Side-chain swaps in a minibinder against a DUF3052 protein

The target is a DUF3052 domain-containing protein from Cytophagales, possibly one domain of it: MDPLLKKLNYKENTKIFIGNAPKDLDEKMKDWIDQGLVTNLPQEAGFFLFFAQTEEEIRVNYEAVHANIQNDEIFWMAYPKGTSKKYKAVINRDKGWAFLGKSGFEGVRQVAIDEDWSALRLRKLEFIKKLTRKNRMTLA

The starting design is a 76-residue minibinder: DANYYFSNFIEFAKMFKKGEGREEFFKAFVELSREEQENLANMILAAMDEKDRRRFAEWLARELEASGESLGSRSQ

Here is the predicted structure of the unmutated complex.
């Protein structure tokens, strides 16, 4: 398994939907396509990886496939690091997420993709609360 | 390559606005399944303002008619 996919909690036999990938990652994306991991049909995907340089791009990426990420599919939104020399960083872990927050999503984990990109794992709050209550119930 | 457009639909929306890359896009678009065509078109439209959405939809309809595709894609 590609180390990046392992880092992003990719599950084998899950199809990947990729949106707005930067050109400097073209070789990585082509490698995943060549392995048959990528689908052009978001309803077939269980893993979503999007790239956004602005808040508007976060909204556009989400709206493009929103109907297919309502059931706790693996959903990552990547954004430029503050230390990137290639991209202007206007989003960070705490800033830029108001639209997704209104859509009911919470950022639950951040990882580095490379020197230029971080990714935030997003989950609907309802699944986080349900998992917490379920865990407490099972511990009783 | 059709995967390029799914991975770069925001960039293509900008190119379309400038009148660039339309023929290359259409050649890739017609090779897609009906379901893939609908998904890609919707993704591109999401990246456009109202004016550009209308322009894109009208342009795409004209290209489909000129290519011999039926209205409503009855041939798929």
């Amino acid at each position: 398994m590609d180390p990046l996919l392992k880092k992003l909690n990719y599950k084998e036999n899950t199809k990947i939907f990729i949106g707005n990938a930067p050109k400097d990652l073209d070789e990585k994306m082509k490698d995943w396509i060549d392995q048959g991991l990528v689908t052009n049909l978001p309803q077939e995907a269980g893993f979503f990886l999007f790239f956004a340089q602005t808040e508007e791009e976060i909204r556009v990426n989400y709206e493009a496939v929103h109907a297919n990420i309502q059931n706790d599919e693996i959903f990552w939104m990547a954004y430029p690091k503050g230390t990137s020399k290639k991209y202007k960083a206007v989003i960070n872990r705490d800033k830029g997420w108001a639209f997704l927050g209104k859509s009911g999503f919470e950022g639950v984990r951040q990882v580095a993709i490379d020197e230029d990109w971080s990714a935030l794992r997003l989950r609907k709050l309802e699944f986080i609360k349900k998992l917490t209550r379920k865990n407490r119930m099972t511990l009783a | 390559d059709a995967n390029y457009y799914f991975s770069n639909f925001i960039e293509f929306a900008k190119m379309f606005k400038k009148g660039e890359g339309r023929e290359e896009f259409f050649k890739a678009f017609v090779e897609l399944s009906r379901e893939e065509q609908e998904n890609l078109a919707n993704m591109i439209l999401a990246a456009m303002d109202e004016k550009d959405r209308r322009r894109f939809a009208e342009w795409l309809a004209r290209e489909l008619e000129a290519s011999g595709e039926s209205l409503g894609s009855r041939s798929q």

On the target, the site takes in a strand and loop from Phe17 to Ala21, nearby Ile33, a stretch from Val38 to Gln43, and a helix bearing Glu57, Val60 and Ala64. The binder's first two helices reach target Asn20, Asn40 and Val60, while its fourth lies against target Asn40 to Gln43 and sets Met43 on target Phe17 and Ala64.

All structures and binding effects here are computed, not measured. Each variant is built on, and compared with, the best design so far, called the template.

1. What does N8L/A46I do? The modelled interface deteriorates. Binder Asn8 starts out grazing target Asn20 and Ala21, and Ala46 sits loosely by target Arg59, Val60 and Ala64. Both become sizeable hydrophobic residues, but the variant cannot be placed reliably, so its contacts offer no explanation.

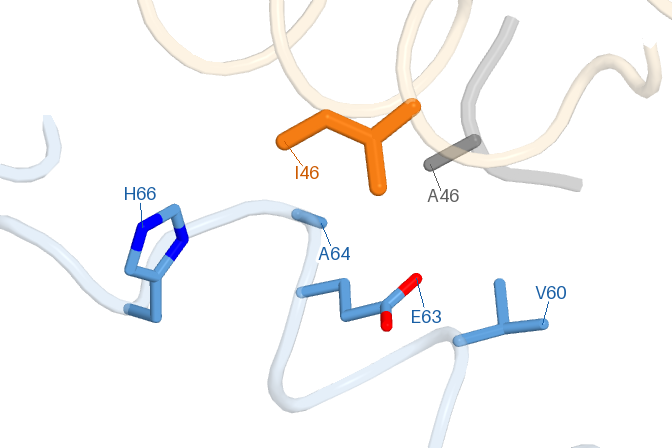
A46I laid onto the template's pose, with the old side chain gray, the new one orange, and target Val60, Glu63, Ala64 and His66 blue. Throughout, dashed lines are the polar contacts of just the one model drawn; the text counts only contacts that most of the models share.

2. How does S7T/N39A fare? Predicted binding is about the same, and the template stays. Binder Thr7 keeps serine's backbone hydrogen bonds to target Asn20 and Ala21 and adds packing against Ile18. Binder Ala39 gives up asparagine's hold on target Pro42 and its hydrogen bond to Gln43. Gain and loss may cancel, or both may be minor.

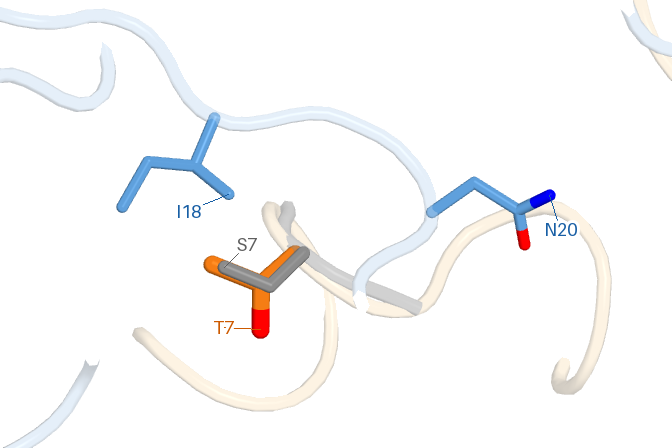
S7T beside target Ile18 and Asn20.

3. What comes of K14Y/A47V? This variant is predicted to bind more weakly. Both binder positions are peripheral, with Lys14 brushing target Glu57 and Ala47 brushing target Val60. Added bulk or a lost charge attraction could be responsible, though the model settles on no clear pose to check.

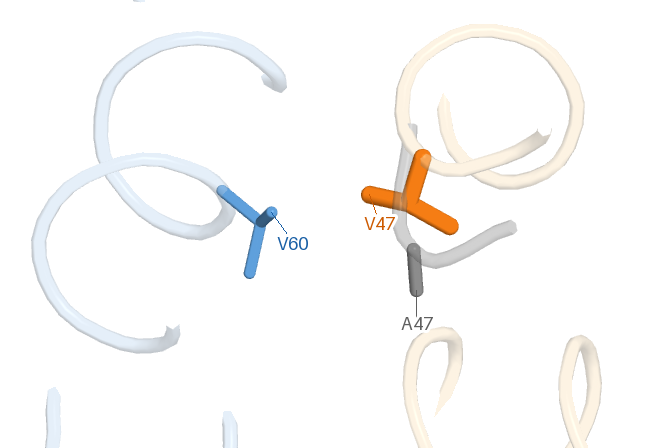
A47V near target Val60.

4. Does E35Q/E36D make a difference? Yes, the pair is predicted to be harmful. In the template, both glutamates rest on target Leu41, with Glu35 hydrogen bonding to target Gln43 and Glu36 touching target Asn40. The new arrangement is uncertain, but aspartate is a carbon shorter than glutamate and may lack the reach.

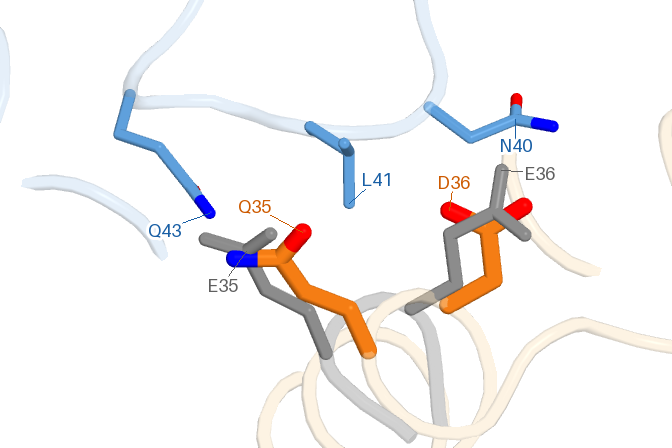
E35Q and E36D with target Asn40, Leu41 and Gln43.

5. What about F6H/E36N? By the model, binding becomes less likely. Binder Phe6 and Glu36 both lean on target Asn40, so this variant alters two of that residue's neighbours together, and no dependable pose results. Position 36 is again shortened, but its effect cannot be separated from the histidine's.

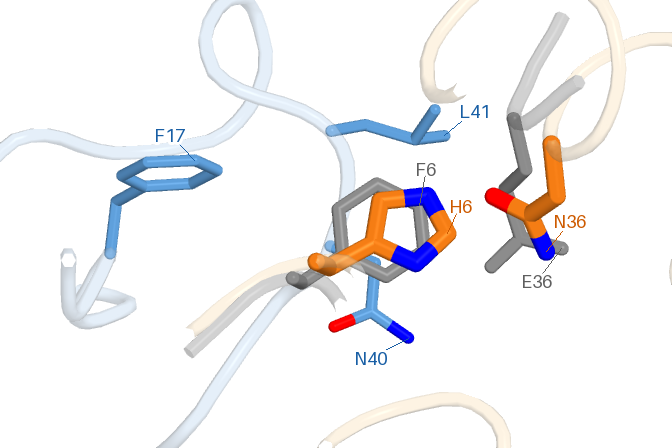
F6H and E36N with target Phe17, Asn40 and Leu41.

6. How does the design respond to F6L/F9M? The modelled interaction gets weaker. The swaps stay hydrophobic but remove the binder's rings from target Asn40 (Phe6) and from target Val60 and Ala64 (Phe9). A flexible methionine may cover that helix less well, although the variant's placement is too doubtful to tell.

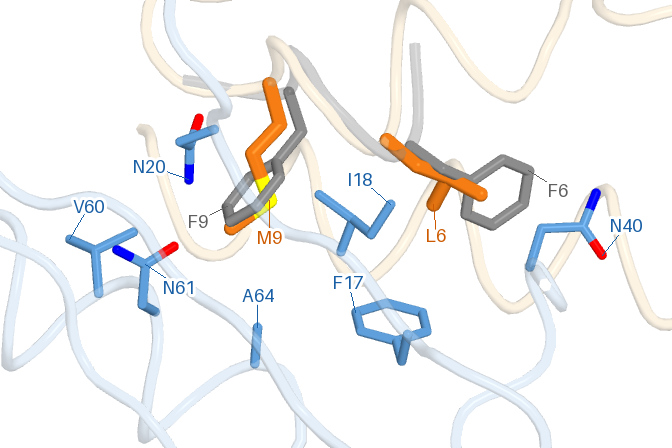
F6L and F9M among target residues including Phe17, Asn40, Val60 and Ala64.

7. What happens with F6H/I10K? The model predicts weaker binding. Binder Ile10 normally nestles against target Asn20, Glu57 and Val60. Lysine could in principle pair with that glutamate, but it sacrifices a branched, nonpolar surface. With no trustworthy pose, and the contact from position 6 to target Asn40 also in play, the cause stays open.

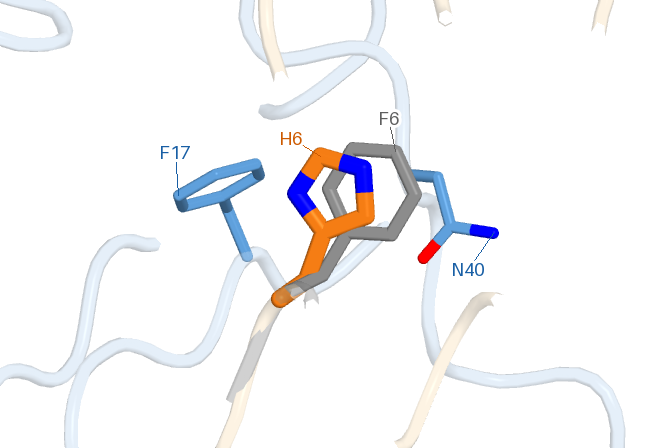
F6H beside target Phe17 and Asn40.

8. Where does N3L/A46V lead? The modelled interface improves, and this variant becomes the template. Binder Leu3 keeps the contact with target Ile33 but loses asparagine's hydrogen bond to target Asn40. Binder Val46 fits against target Val60, Glu63 and Ala64, on a helix that alanine hardly reached. Filling that gap plausibly helps, though neither swap is tested alone. Isoleucine in variant 1 may have been too large, or let down by N8L.

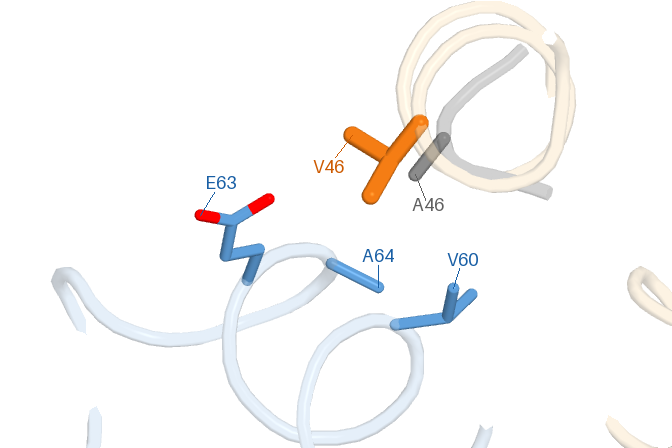
A46V with target Val60, Glu63 and Ala64.

9. What does F9Y/E35M bring? It is predicted to be harmless but no better, so it is not kept. Binder Tyr9 still covers target Val60 and Ala64, and adds contact with Gly19 and a hydrogen bond to Asn61. Binder Met35 stays on target Leu41 without the bond to Gln43, and Val46 slips off target Ala64, perhaps offsetting the gains.

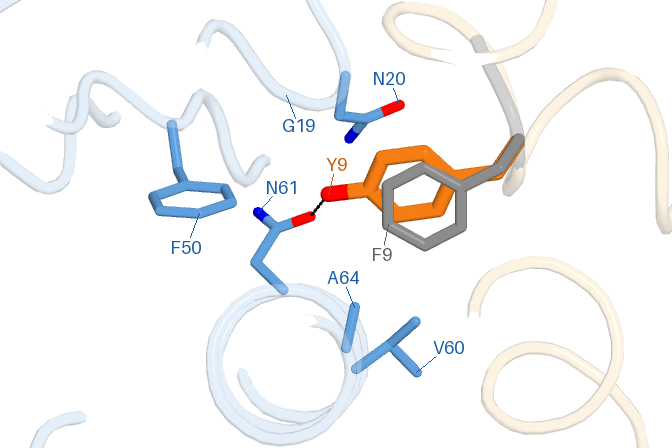
F9Y among target residues including Gly19, Val60, Asn61 and Ala64.

10. How about S7Q/E36Q? This variant is predicted to bind far more tightly and takes over as the template. Binder Gln7 retains the backbone hydrogen bond to target Asn20. Gln36 stays on target Leu41 and gains a hydrogen bond to Asn40, plausibly because it has glutamate's length plus an amide that can donate. Nearby, the backbones of binder Phe9 and Ile10 also bond to target Asn20, and Phe9 trades packing on target Val60 for Asn20. The richer network may explain the gain, but credit belongs to the pair.

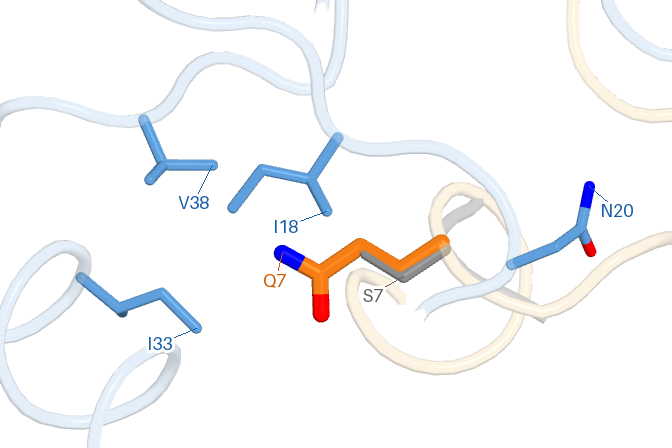
S7Q with target Ile18, Asn20, Ile33 and Val38.

11. What is the effect of L3P/E11M? The modelled interface deteriorates sharply. In this template, binder Leu3 lies against target Ile33 and Asn40, while Glu11 only skims target Asn20. Proline lacks a backbone NH and could distort the first helix as well as remove leucine's packing. That remains a guess, since no reliable pose emerges.

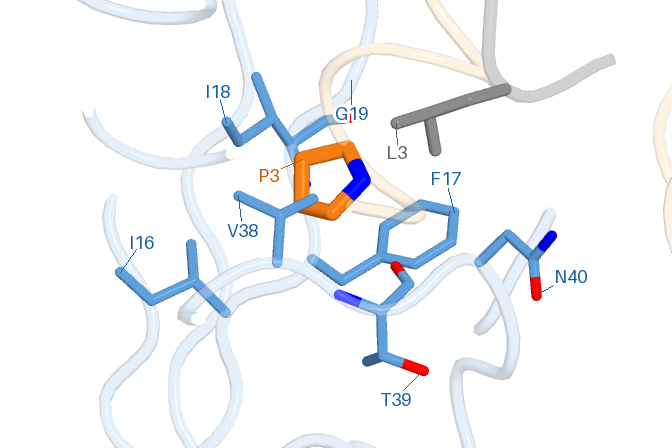
L3P laid onto the template's pose, near target Ile16 to Gly19 and Val38 to Asn40.

12. What follows from F6S/I44S? The modelled interaction gets stronger, and both swaps join the template. Binder Ser6 touches target Asn40 as phenylalanine did, and position 44 has no consistent target contact before or after. Elsewhere, binder Phe9 picks up target Val60 and Asn61, Glu35 loses its bond to target Gln43, and Arg53 approaches the similarly charged target Arg59. Smaller side chains may let the binder settle differently, but the contacts at the swapped positions do not explain the gain.

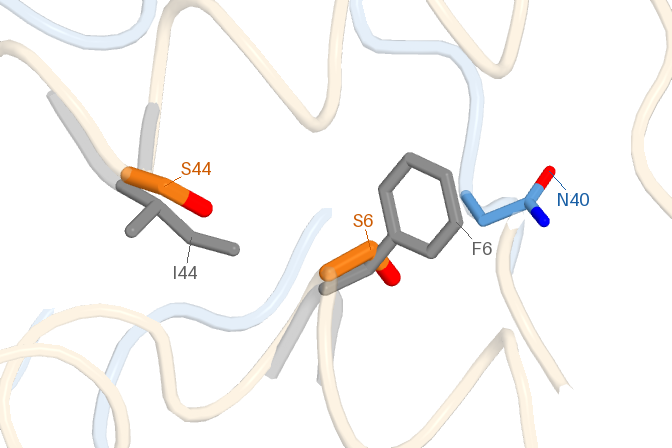
F6S and I44S, shown with target Asn40.

13. How does S6Y/V46D turn out? The pair is predicted to be very harmful. Binder Tyr6 maintains contact with target Asn40, but Asp46 scarcely meets target Val60, Glu63 and Ala64, where valine sat snugly. A carboxylate probably suits neither the nonpolar patch nor its glutamate, though the tyrosine may contribute. Binder Met43 also leaves target Pro42, while Glu35 regains its bond to target Gln43.

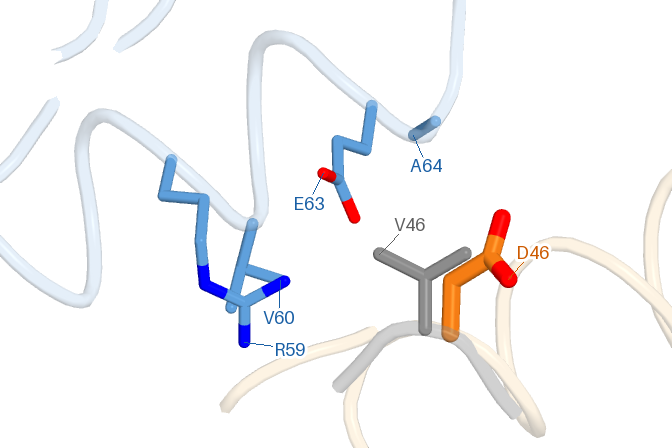
V46D with target Arg59, Val60, Glu63 and Ala64.

14. And S6G/V46P, at the same positions? This variant is less likely to bind, by the model. Binder Gly6 loses target Asn40 and only grazes Phe17 and Ile18. Pro46 keeps target Val60 and Glu63 and makes a backbone hydrogen bond to Arg59, but lets go of Ala64. Glycine and proline both tend to destabilize helices, which may outweigh gains such as binder Phe9 reaching target Phe17.

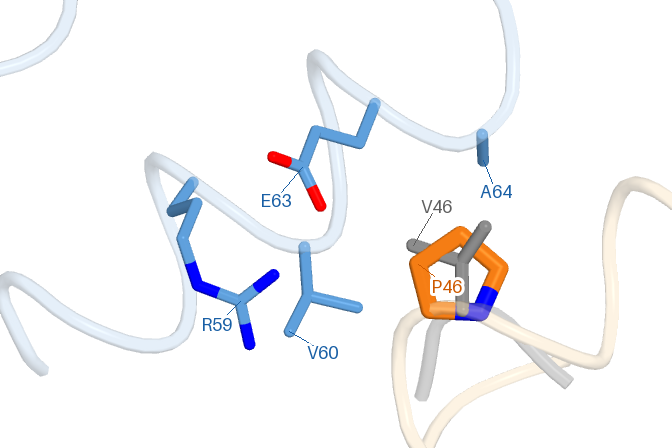
V46P with target Arg59, Val60, Glu63 and Ala64.

15. What does Q36F/N42Q change? Predicted binding becomes much weaker. Binder Phe36 covers target Asn40 and Leu41 but cannot make glutamine's hydrogen bond, and position 42 loses its faint touch on target Ala64. Binder Asn39 also loses its bond to target Gln43, and Met43 parts from target Pro42. The missing polar links are a likely cause.

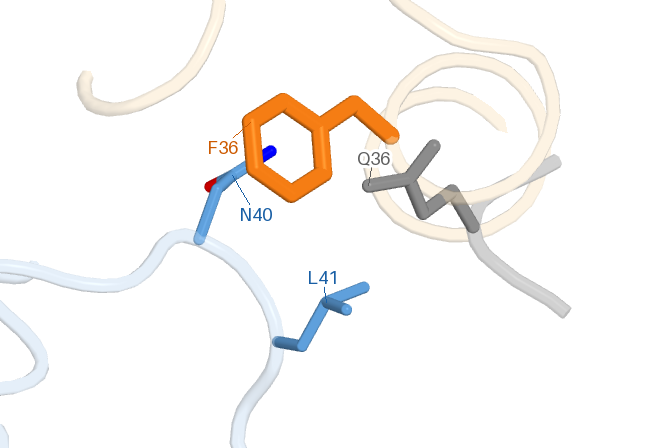
Q36F beside target Asn40 and Leu41.

16. Does E35K/N39D shift the prediction? Hardly: the modelled interaction holds steady, and the template is unchanged. Binder Lys35 comes off target Leu41, and Asp39 gives up both packing on target Pro42 and the hydrogen bond to Gln43. As variants 2 and 9 also suggest, these particular contacts seem dispensable.

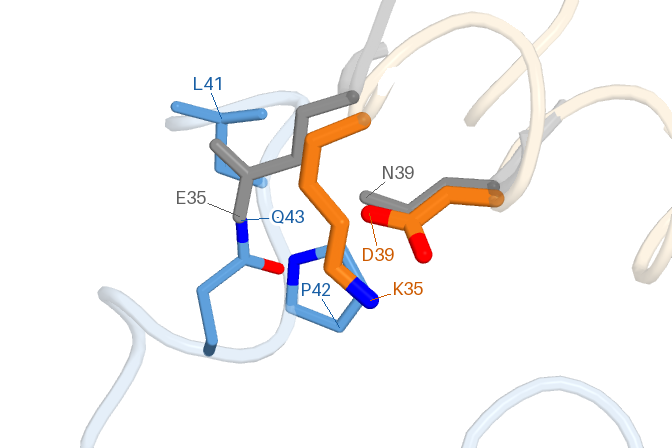
E35K and N39D with target Leu41, Pro42 and Gln43.

17. How does Q7H/E35D compare? It comes out about level in the model and is not carried forward. Binder His7 preserves the backbone bond to target Asn20, lies against Phe17 and Asn40, and hydrogen bonds to the backbone of Ile18. However, Asp35 only brushes target Leu41, Leu3 loses target Ile33, and Met43 loses target Pro42. The contacts appear to be redistributed with no net benefit.

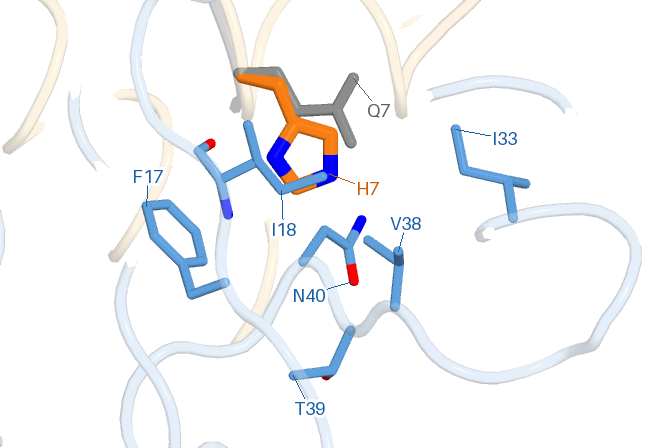
Q7H among target residues including Phe17, Ile18, Ile33 and Asn40.

18. What results from Q36R/N42F? Predicted binding is little changed, so the template stands. Binder Arg36 keeps the hydrogen bond to target Asn40 and the contact with Leu41, and adds a salt bridge to target Glu44. Phe42 sits more fully on target Ala64 than asparagine did, while Met43 loses target Pro42. The additions bring no evident advantage, but arginine fits the idea that position 36 suits a long hydrogen-bond donor.

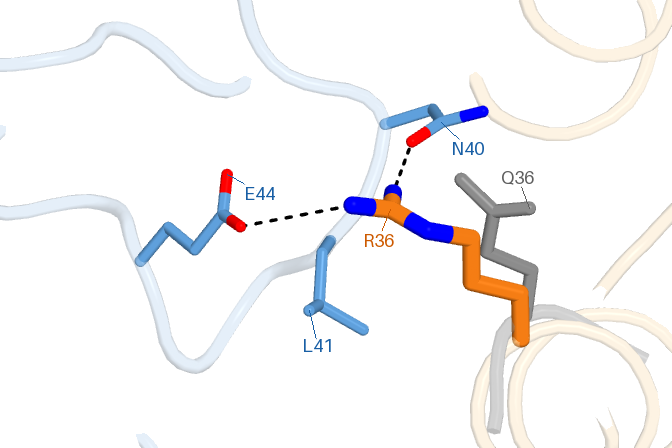
Q36R with target Asn40, Leu41 and Glu44.

The best design overall is variant 12, which carries N3L/F6S/S7Q/E36Q/I44S/A46V and is predicted to bind far more tightly than the start.

Its sequence is: DALYYSQNFIEFAKMFKKGEGREEFFKAFVELSREQQENLANMSLVAMDEKDRRRFAEWLARELEASGESLGSRSQ

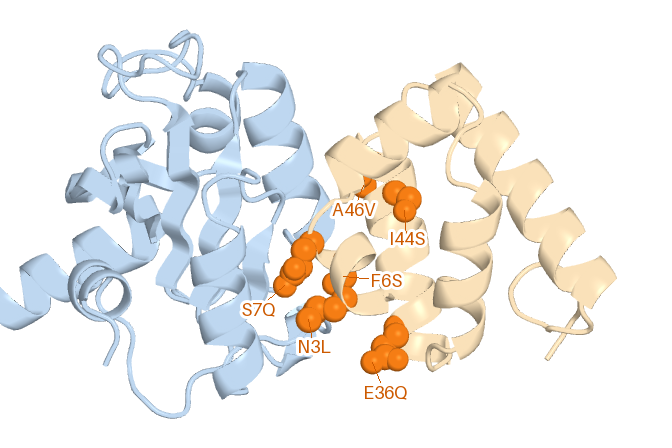
The final complex, with the target pale blue, the binder pale orange, and side chains that differ from the start as orange spheres.

So what does this target want from a binder? Every swap came with a partner, so preferences at single positions are inferences. The predictions favor polar anchors at two target asparagines. Target Asn20 bonds to the binder's backbone at positions 7, 9 and 10, with glutamine or histidine both workable at 7. Target Asn40 pairs with a long donor at binder position 36, glutamine or arginine, and is flanked by leucine at 3 and a small serine at 6.

They also favor nonpolar cover for the target helix around Val60 and Ala64: an aromatic ring at binder position 9, isoleucine at 10 and a compact valine at 46. Binder Met43, never swapped, links that patch to target Phe17 and Pro42. Binder positions 35 and 39 look more forgiving.

The choices to avoid, by the model, are short or aromatic side chains at binder position 36, charge at 10 or 46, and proline or glycine in the contacting helices. Extra contacts alone are a poor guide, since several variants add them with no gain in predicted binding.